The target is a STAS/SEC14 domain-containing protein from Sphingomonas: MSLSDHYTIAFDAPTRTLHIVTNGFWSLPVTTMFSADLLARGAALRLRHGSFCTLADLRQAAIQPTQVIDALAAMMPKALKLTSAPIAAVVGSSLAKLQTERYLSAPNCRTFLDYDAAVAWMRETFAG

The starting design is a 64-residue minibinder: ERERERERERERREILEIMREAMALLFYLIKLLSHQGDDDHHDDGDDVAEIIVEMFNAFLSFLW

Modelled complex:
């Protein structure tokens, strides 16, 4: 099973939105690859244009082990420097929300249980 | 003008630091995969190559 089967990262130029989808139970190799991929793509977007919002769909991800969360928390400050535009995360449970908020904590970040609420907040905030 | 130049220099430094972190993570990934003995290494190599291409594109954008 490929490491890249655990996530996708794609940029939608018409909406200036970075779409992230995550799946399943992650290992350190998956987490490391995601982190490198995200930082590289984010840097490229920053160089072309400074502003993009992010929709991270985490509803299909498992509750991750502590070592994965710690690795995400170590990388995320670098990723957060790439944009001040809205970052909306969507999770499948309240436990997942608490876990996500351990590594995705910044003024431009919000975590949602409802996908449509996340998109609405992201678009309303980015419009300004 | 000097303030705008300083801000551009700071931004370039931040981007370079982020690119260095991505490279460090790629080296760490290679180390992790070598310790696992996974028979699917060819697929993982394609994934690493894709990330390298993304970093190269970021670097070219930085230079242009």
């Amino acid at each position: 099973m490929s490491l890249s089967d655990h996530y996708t990262i794609a940029f939608d130029a018409p909406t200036r939105t970075l779409h992230i989808v995550t799946n399943g139970f992650w290992s350190l190799p998956v987490t490391t690859m995601f982190s490198a991929d995200l930082l590289a793509r984010g840097a490229a977007l920053r160089l072309r244009h400074g502003s993009f919002c992010t929709l991270a769909d985490l509803r299909q991800a498992a509750i991750q082990p502590t070592q994965v969360i710690d690795a995400l928390a170590a990388m995320m400050p670098k990723a957060l420097k790439l944009t001040s535009a809205p970052i909306a995360a969507v999770v499948g449970s309240s436990l997942a929300k608490l876990q996500t908020e351990r590594y995705l904590s910044a003024p431009n970040c919000r975590t949602f249980l409802d996908y449509d609420a996340a998109v609405a907040w992201m678009r309303e905030t980015f419009a300004g | 003008e000097r303030e705008r130049e300083r801000e551009r220099e700071r931004e370039r430094r931040e981007i370079l630091e982020i690119m260095r972190e991505a490279m460090a993570l790629l080296f760490y990934l290679i180390k992790l995969l070598s310790h696992q003995g996974d028979d699917d290494h060819h697929d993982d190599g394609d994934d690493v190559a894709e990330i390298i291409v993304e970093m190269f594109n970021a670097f070219l954008s930085f230079l242009w």

The site is mostly helical. It runs along the target's P29, T32, M33, A36, L39, A40, A43 and L47, with L3 and L82 nearby and charged residues such as D37, R41, R46 and K78 around it. The binder lays two helices against this surface. All structures and binding outcomes here come from computer modelling, not from measurement. Each design is compared with the working design, the best one up to that point.

What does M55H, in the binder's second helix, do?

Prediction: The design is expected to be a much stronger binder. Methionine simply rests on the target's A40. Histidine keeps that contact, lies against R41 and hydrogen-bonds to D37, so a ring that can both pack and donate a hydrogen bond appears to suit this partly charged spot. The first helix also adjusts, with the binder's E14 gaining a salt bridge to the target's K81. This becomes the working design.

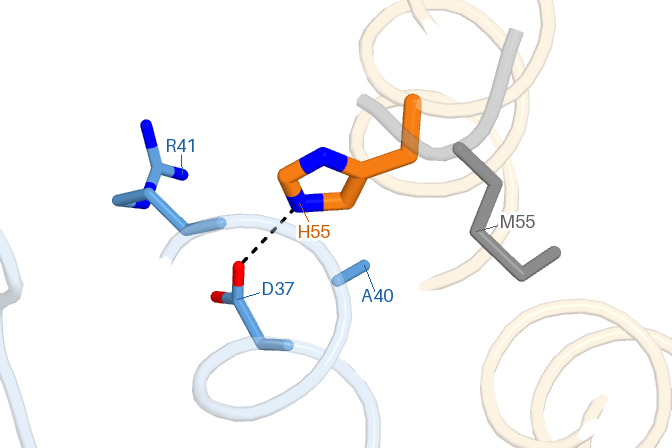
M55H beside the target's D37, A40 and R41, with the old side chain in gray, the new one in orange and target residues in blue. These views use one predicted model apiece and draw its polar contacts as dashes; only those that persist from model to model count as bonds in the text.

How does I51L, one turn earlier in that helix, compare?

Prediction: Binding is improved. Both side chains pack against the target's M33 and D37, so the contacts do not explain the gain. Leucine generally favors a helix more than isoleucine does, which may contribute. I51L is carried forward.

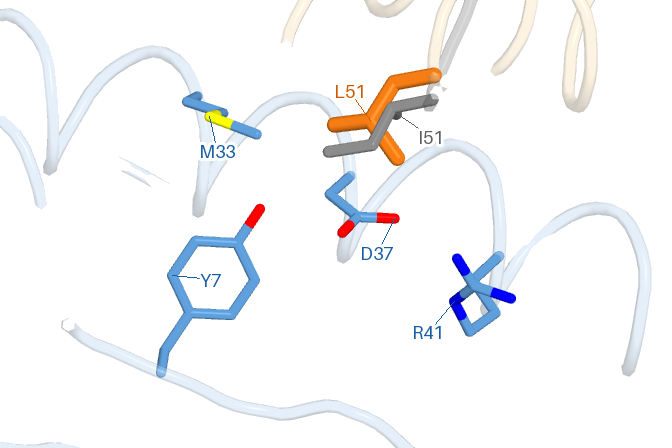
I51L with the target's Y7, M33, D37 and R41.

What follows from V48S, also in the second helix?

Prediction: This design is a far poorer predicted binder. Valine only grazes the target's L3 and M33, yet with serine the model cannot place the binder reliably. A small polar group may leave the hydrophobic surface near M33 poorly covered, or weaken the binder's own packing. Valine stays.

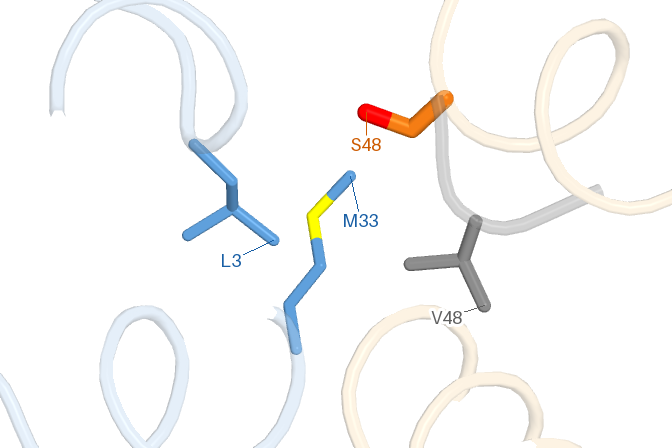
V48S overlaid on the working design's pose, near the target's L3 and M33.

What happens when R13Q and E21A enter the first helix together?

Prediction: The pair comes out far behind. Position 13 has no lasting contact with the target in either form. The binder's E21 forms a salt bridge with the target's K78, whereas alanine can only pack against it. Losing that polar link is a plausible cause, but the replacements are not separated, and neither is kept.

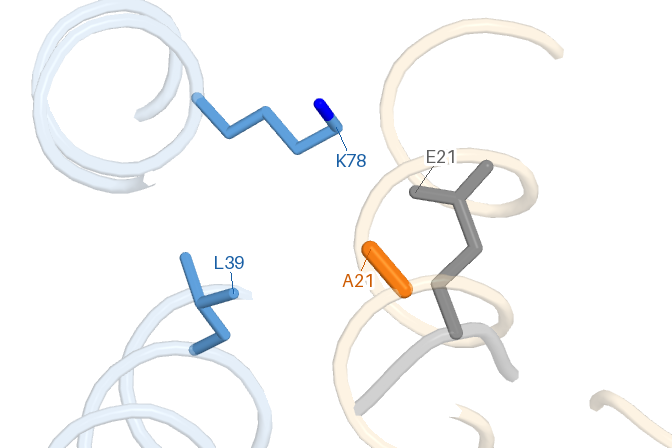
E21A with the target's L39 and K78.

How does the design respond to L29S, later in the first helix?

Prediction: It is predicted to bind much more weakly. Leucine covers the target's P29, T32 and M33. Serine still meets T32 and M33 but misses the proline, and the binder's D44 loses its hold on the target's L3. This largely nonpolar patch seems to need a substantial hydrophobic partner, so leucine remains.

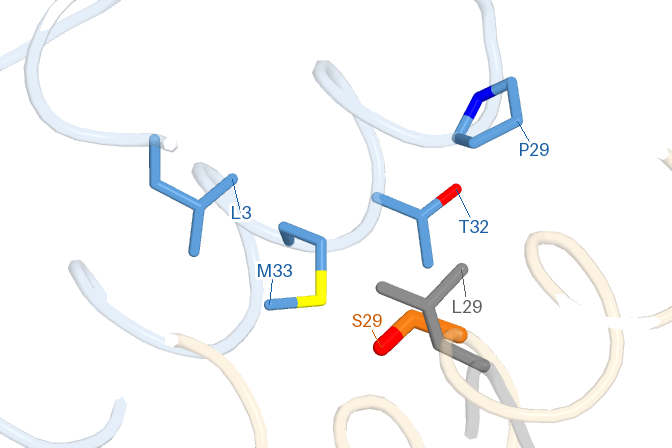
L29S among the target's L3, P29, T32 and M33.

What is the effect of H55W?

Prediction: Binding is greatly reduced. Tryptophan packs on the target's A36, D37 and A40, but lacks histidine's hydrogen bond to D37 and its contact with R41. The binder's L16 and L26 also lose contacts, with the target's L47 and A36 respectively. The larger ring apparently cannot reproduce histidine's polar fit, and H55 is retained.

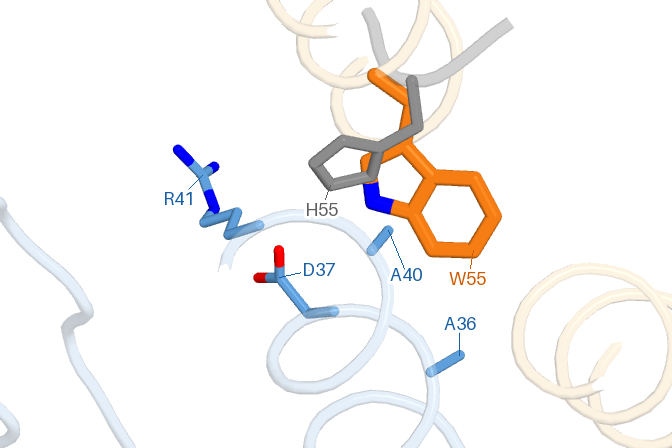
H55W with the target's A36, D37, A40 and R41.

What about L25A in the first helix, combined with D44I in the second?

Prediction: The combination is predicted to bind more tightly. Leucine at 25 rests on the target's A36, while alanine only brushes T32 and A36. At 44, aspartate packs on the target's L3 and hydrogen-bonds to its backbone, whereas isoleucine settles on P29, V30 and M33. The binder's V48 now packs on that methionine too, although D47 gives up hydrogen bonds to the target's S2 and S4. Better hydrophobic coverage may outweigh the lost polar contacts, but neither replacement is tested alone. Both join the working design.

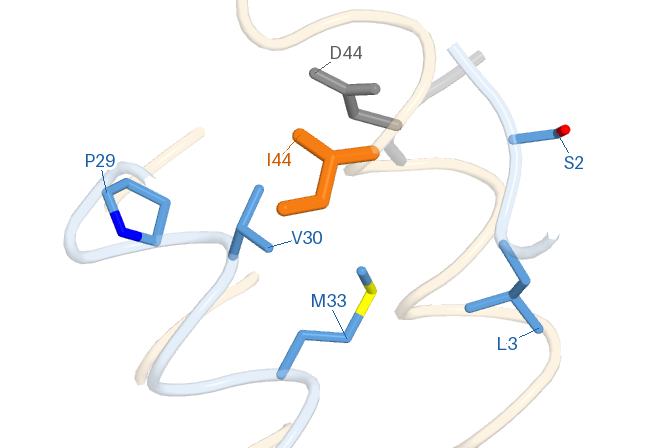
D44I with the target's S2, L3, P29, V30 and M33.

How do L51H and E54K fare together in the second helix?

Prediction: The design is expected to be a much weaker binder. Before the change, L51 packs on the target's M33 and D37, and E54 forms a salt bridge with R41. Afterwards there is no dependable bound model. Lysine could repel the arginine, and histidine could be too polar beside the methionine. Either or both may be responsible, and the pair is dropped.

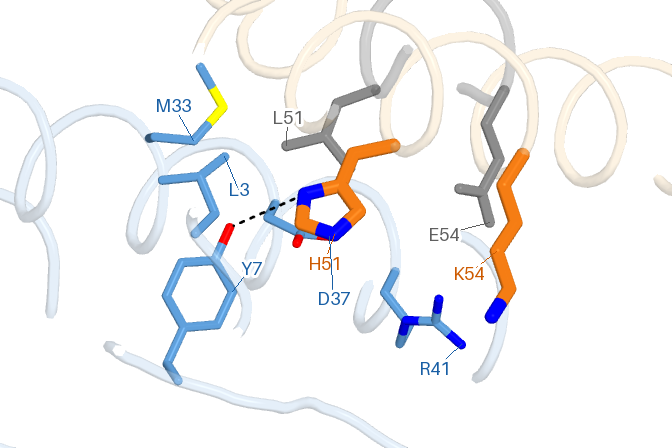
L51H and E54K with the target's L3, Y7, M33, D37 and R41.

What does Q36E, late in the binder's first helix, bring?

Prediction: Binding is essentially unchanged. Neither glutamine nor glutamate keeps in touch with the target, which is probably why the added charge matters little. A salt bridge appears between the binder's E14 and the target's K81, without evident benefit. The working design keeps Q36.

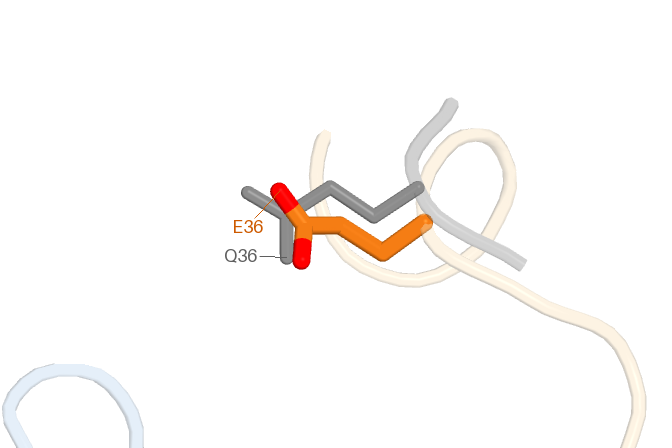
Q36E, with no target residue near enough to be drawn.

Where does H55I leave the design?

Prediction: It falls far behind, and the model finds no convincing way to dock it. Isoleucine cannot supply histidine's hydrogen bond to the target's D37. Methionine and tryptophan also lack that bond in their models and also do much worse, which suggests that packing alone is not enough here. Histidine stays.

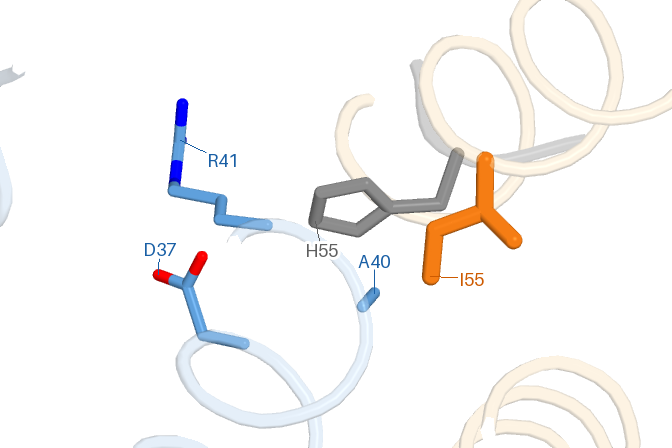
H55I near the target's D37, A40 and R41.

What comes of A22G, in the middle of the first helix?

Prediction: The design comes out about level. Alanine nestles against the target's A36, L39 and A40, while glycine makes only faint contact with A36 and L39. The binder's M19 picks up the target's A44, and the E14 salt bridge to the target's K81 appears, perhaps offsetting the missing methyl group. With no clear gain, A22 is kept.

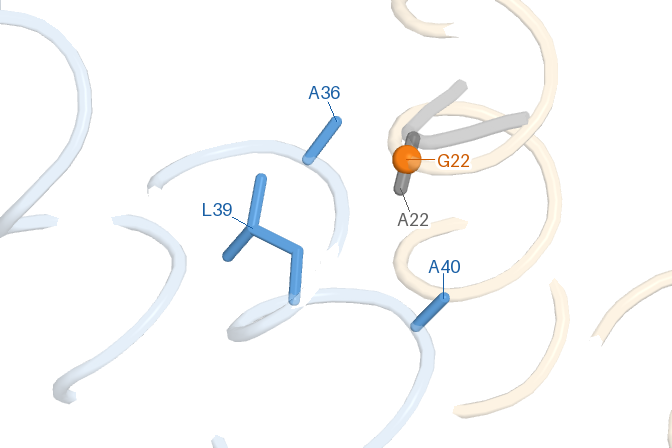
A22G facing the target's A36, L39 and A40.

How does R20M in the first helix work alongside V48S in the second?

Prediction: This is a much poorer predicted binder. Position 20 stays clear of the target with either residue. Serine at 48 loses valine's packing on the target's M33, and the binder's L29 and I44 both slip off the target's P29. V48S is the likelier cause, given its result alone on an earlier working design. Neither replacement is adopted.

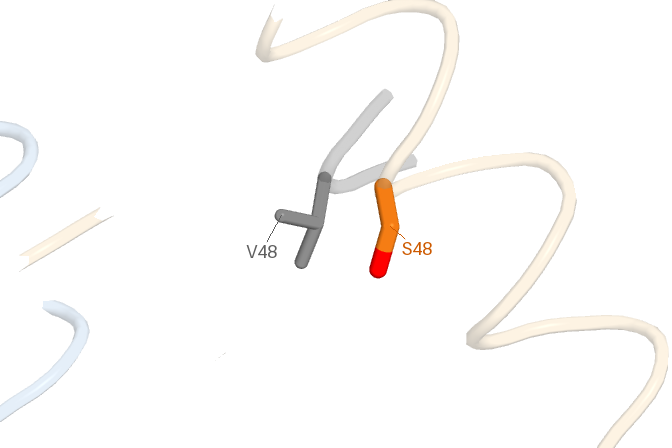
V48S, with the previous binder overlaid on the new pose and no target residue close enough to show.

What difference does A25M make in the first helix?

Prediction: There is no appreciable change in binding. Alanine hardly reaches the target's T32 and A36, while methionine packs against both and adds S35. Extra contact here evidently need not strengthen predicted binding. The working design keeps alanine.

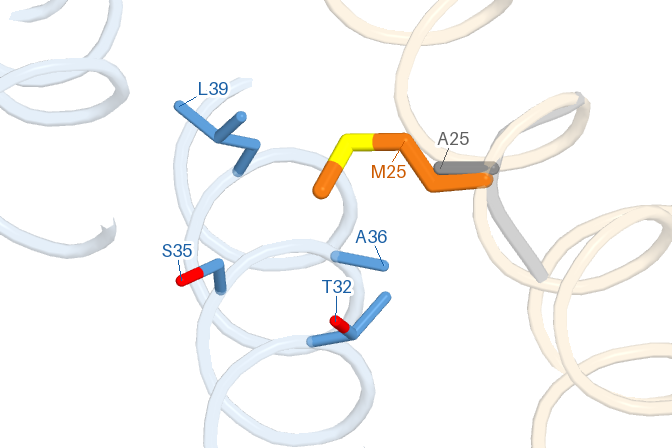
A25M with the target's T32, S35, A36 and L39.

What results from pairing A22G with V48S?

Prediction: Binding is sharply reduced. Glycine only skims the target's A36, L39 and A40, and serine no longer holds M33. The binder's L29 loses the target's P29, and I44 loses both P29 and M33. Since A22G alone makes little difference, the evidence points to V48S, and suggests that valine supports the surrounding hydrophobic cluster. The pair is set aside.

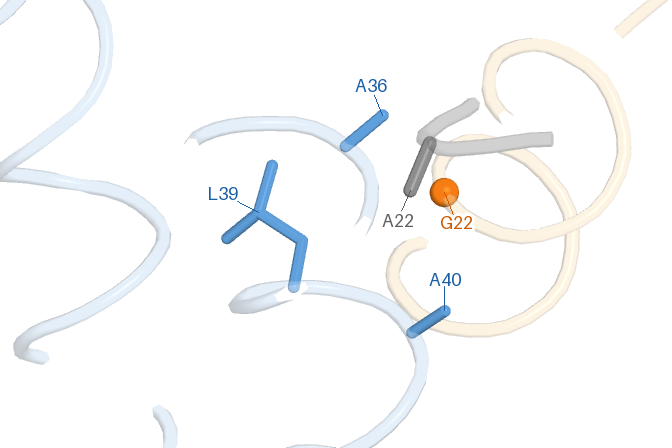
A22G, from the paired design, with the target's A36, L39 and A40.

How does E21Q, in the first helix, perform?

Prediction: It is expected to bind about as well as the working design. Glutamate's salt bridge to the target's K78 becomes a hydrogen bond from glutamine. A neutral polar partner therefore seems sufficient for this lysine. E21 remains in place.

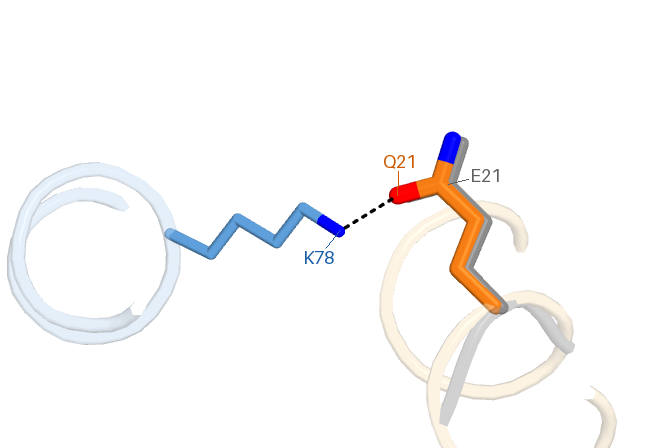
E21Q beside the target's K78.

What do A25M and H35A do together in the first helix?

Prediction: Binding stays much the same. Methionine again turns alanine's light touch into packing on the target's T32, S35 and A36, while the binder's position 35 makes no persistent contact as histidine or alanine. The result matches A25M alone, so H35 appears dispensable. Neither replacement is carried forward.

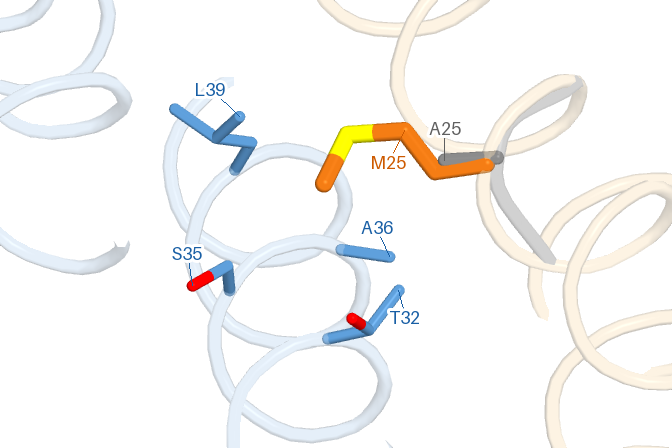
A25M, from the paired design, with the target's T32, S35, A36 and L39.

The best design overall carries L25A, D44I, I51L and H55 from the M55H replacement. Its modelled interface is confident, and it is predicted to bind far more tightly than the start.

Its sequence is: ERERERERERERREILEIMREAMAALFYLIKLLSHQGDDDHHDIGDDVAELIVEHFNAFLSFLW

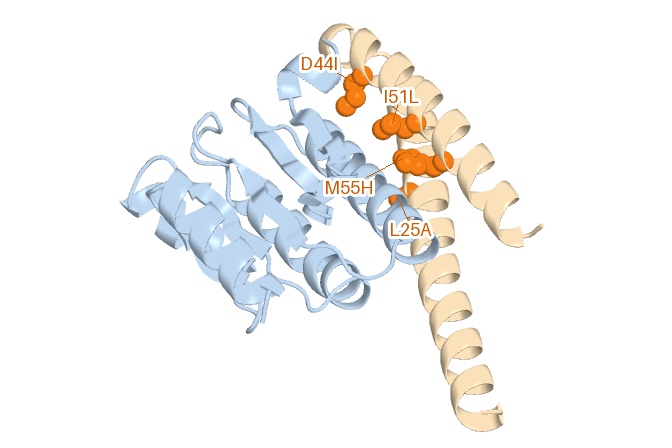
The whole final complex, with the target in pale blue, the binder in pale orange and side chains that differ from the start as orange spheres.

For this target, the predictions favor a hydrophobic cluster over its P29, V30 and M33, supplied by the binder's L29, I44, V48 and L51. Beside it they favor histidine at 55, hydrogen-bonded to the target's D37. The best model also pairs the binder's E54 with the target's R41, and E21 with K78, where glutamine serves about equally well. The binder's I15, L16, I18, M19, L26 and F62 add nonpolar packing, and E11 pairs with the target's R46, though none of these is tested by replacement.

The predictions tolerate alanine or glycine at binder position 22, alanine or methionine at 25, and the changes tried at 35 and 36. They argue against serine at 29 or 48, and against methionine, tryptophan or isoleucine at 55. L51H with E54K, and R13Q with E21A, are also disfavored, though only as pairs.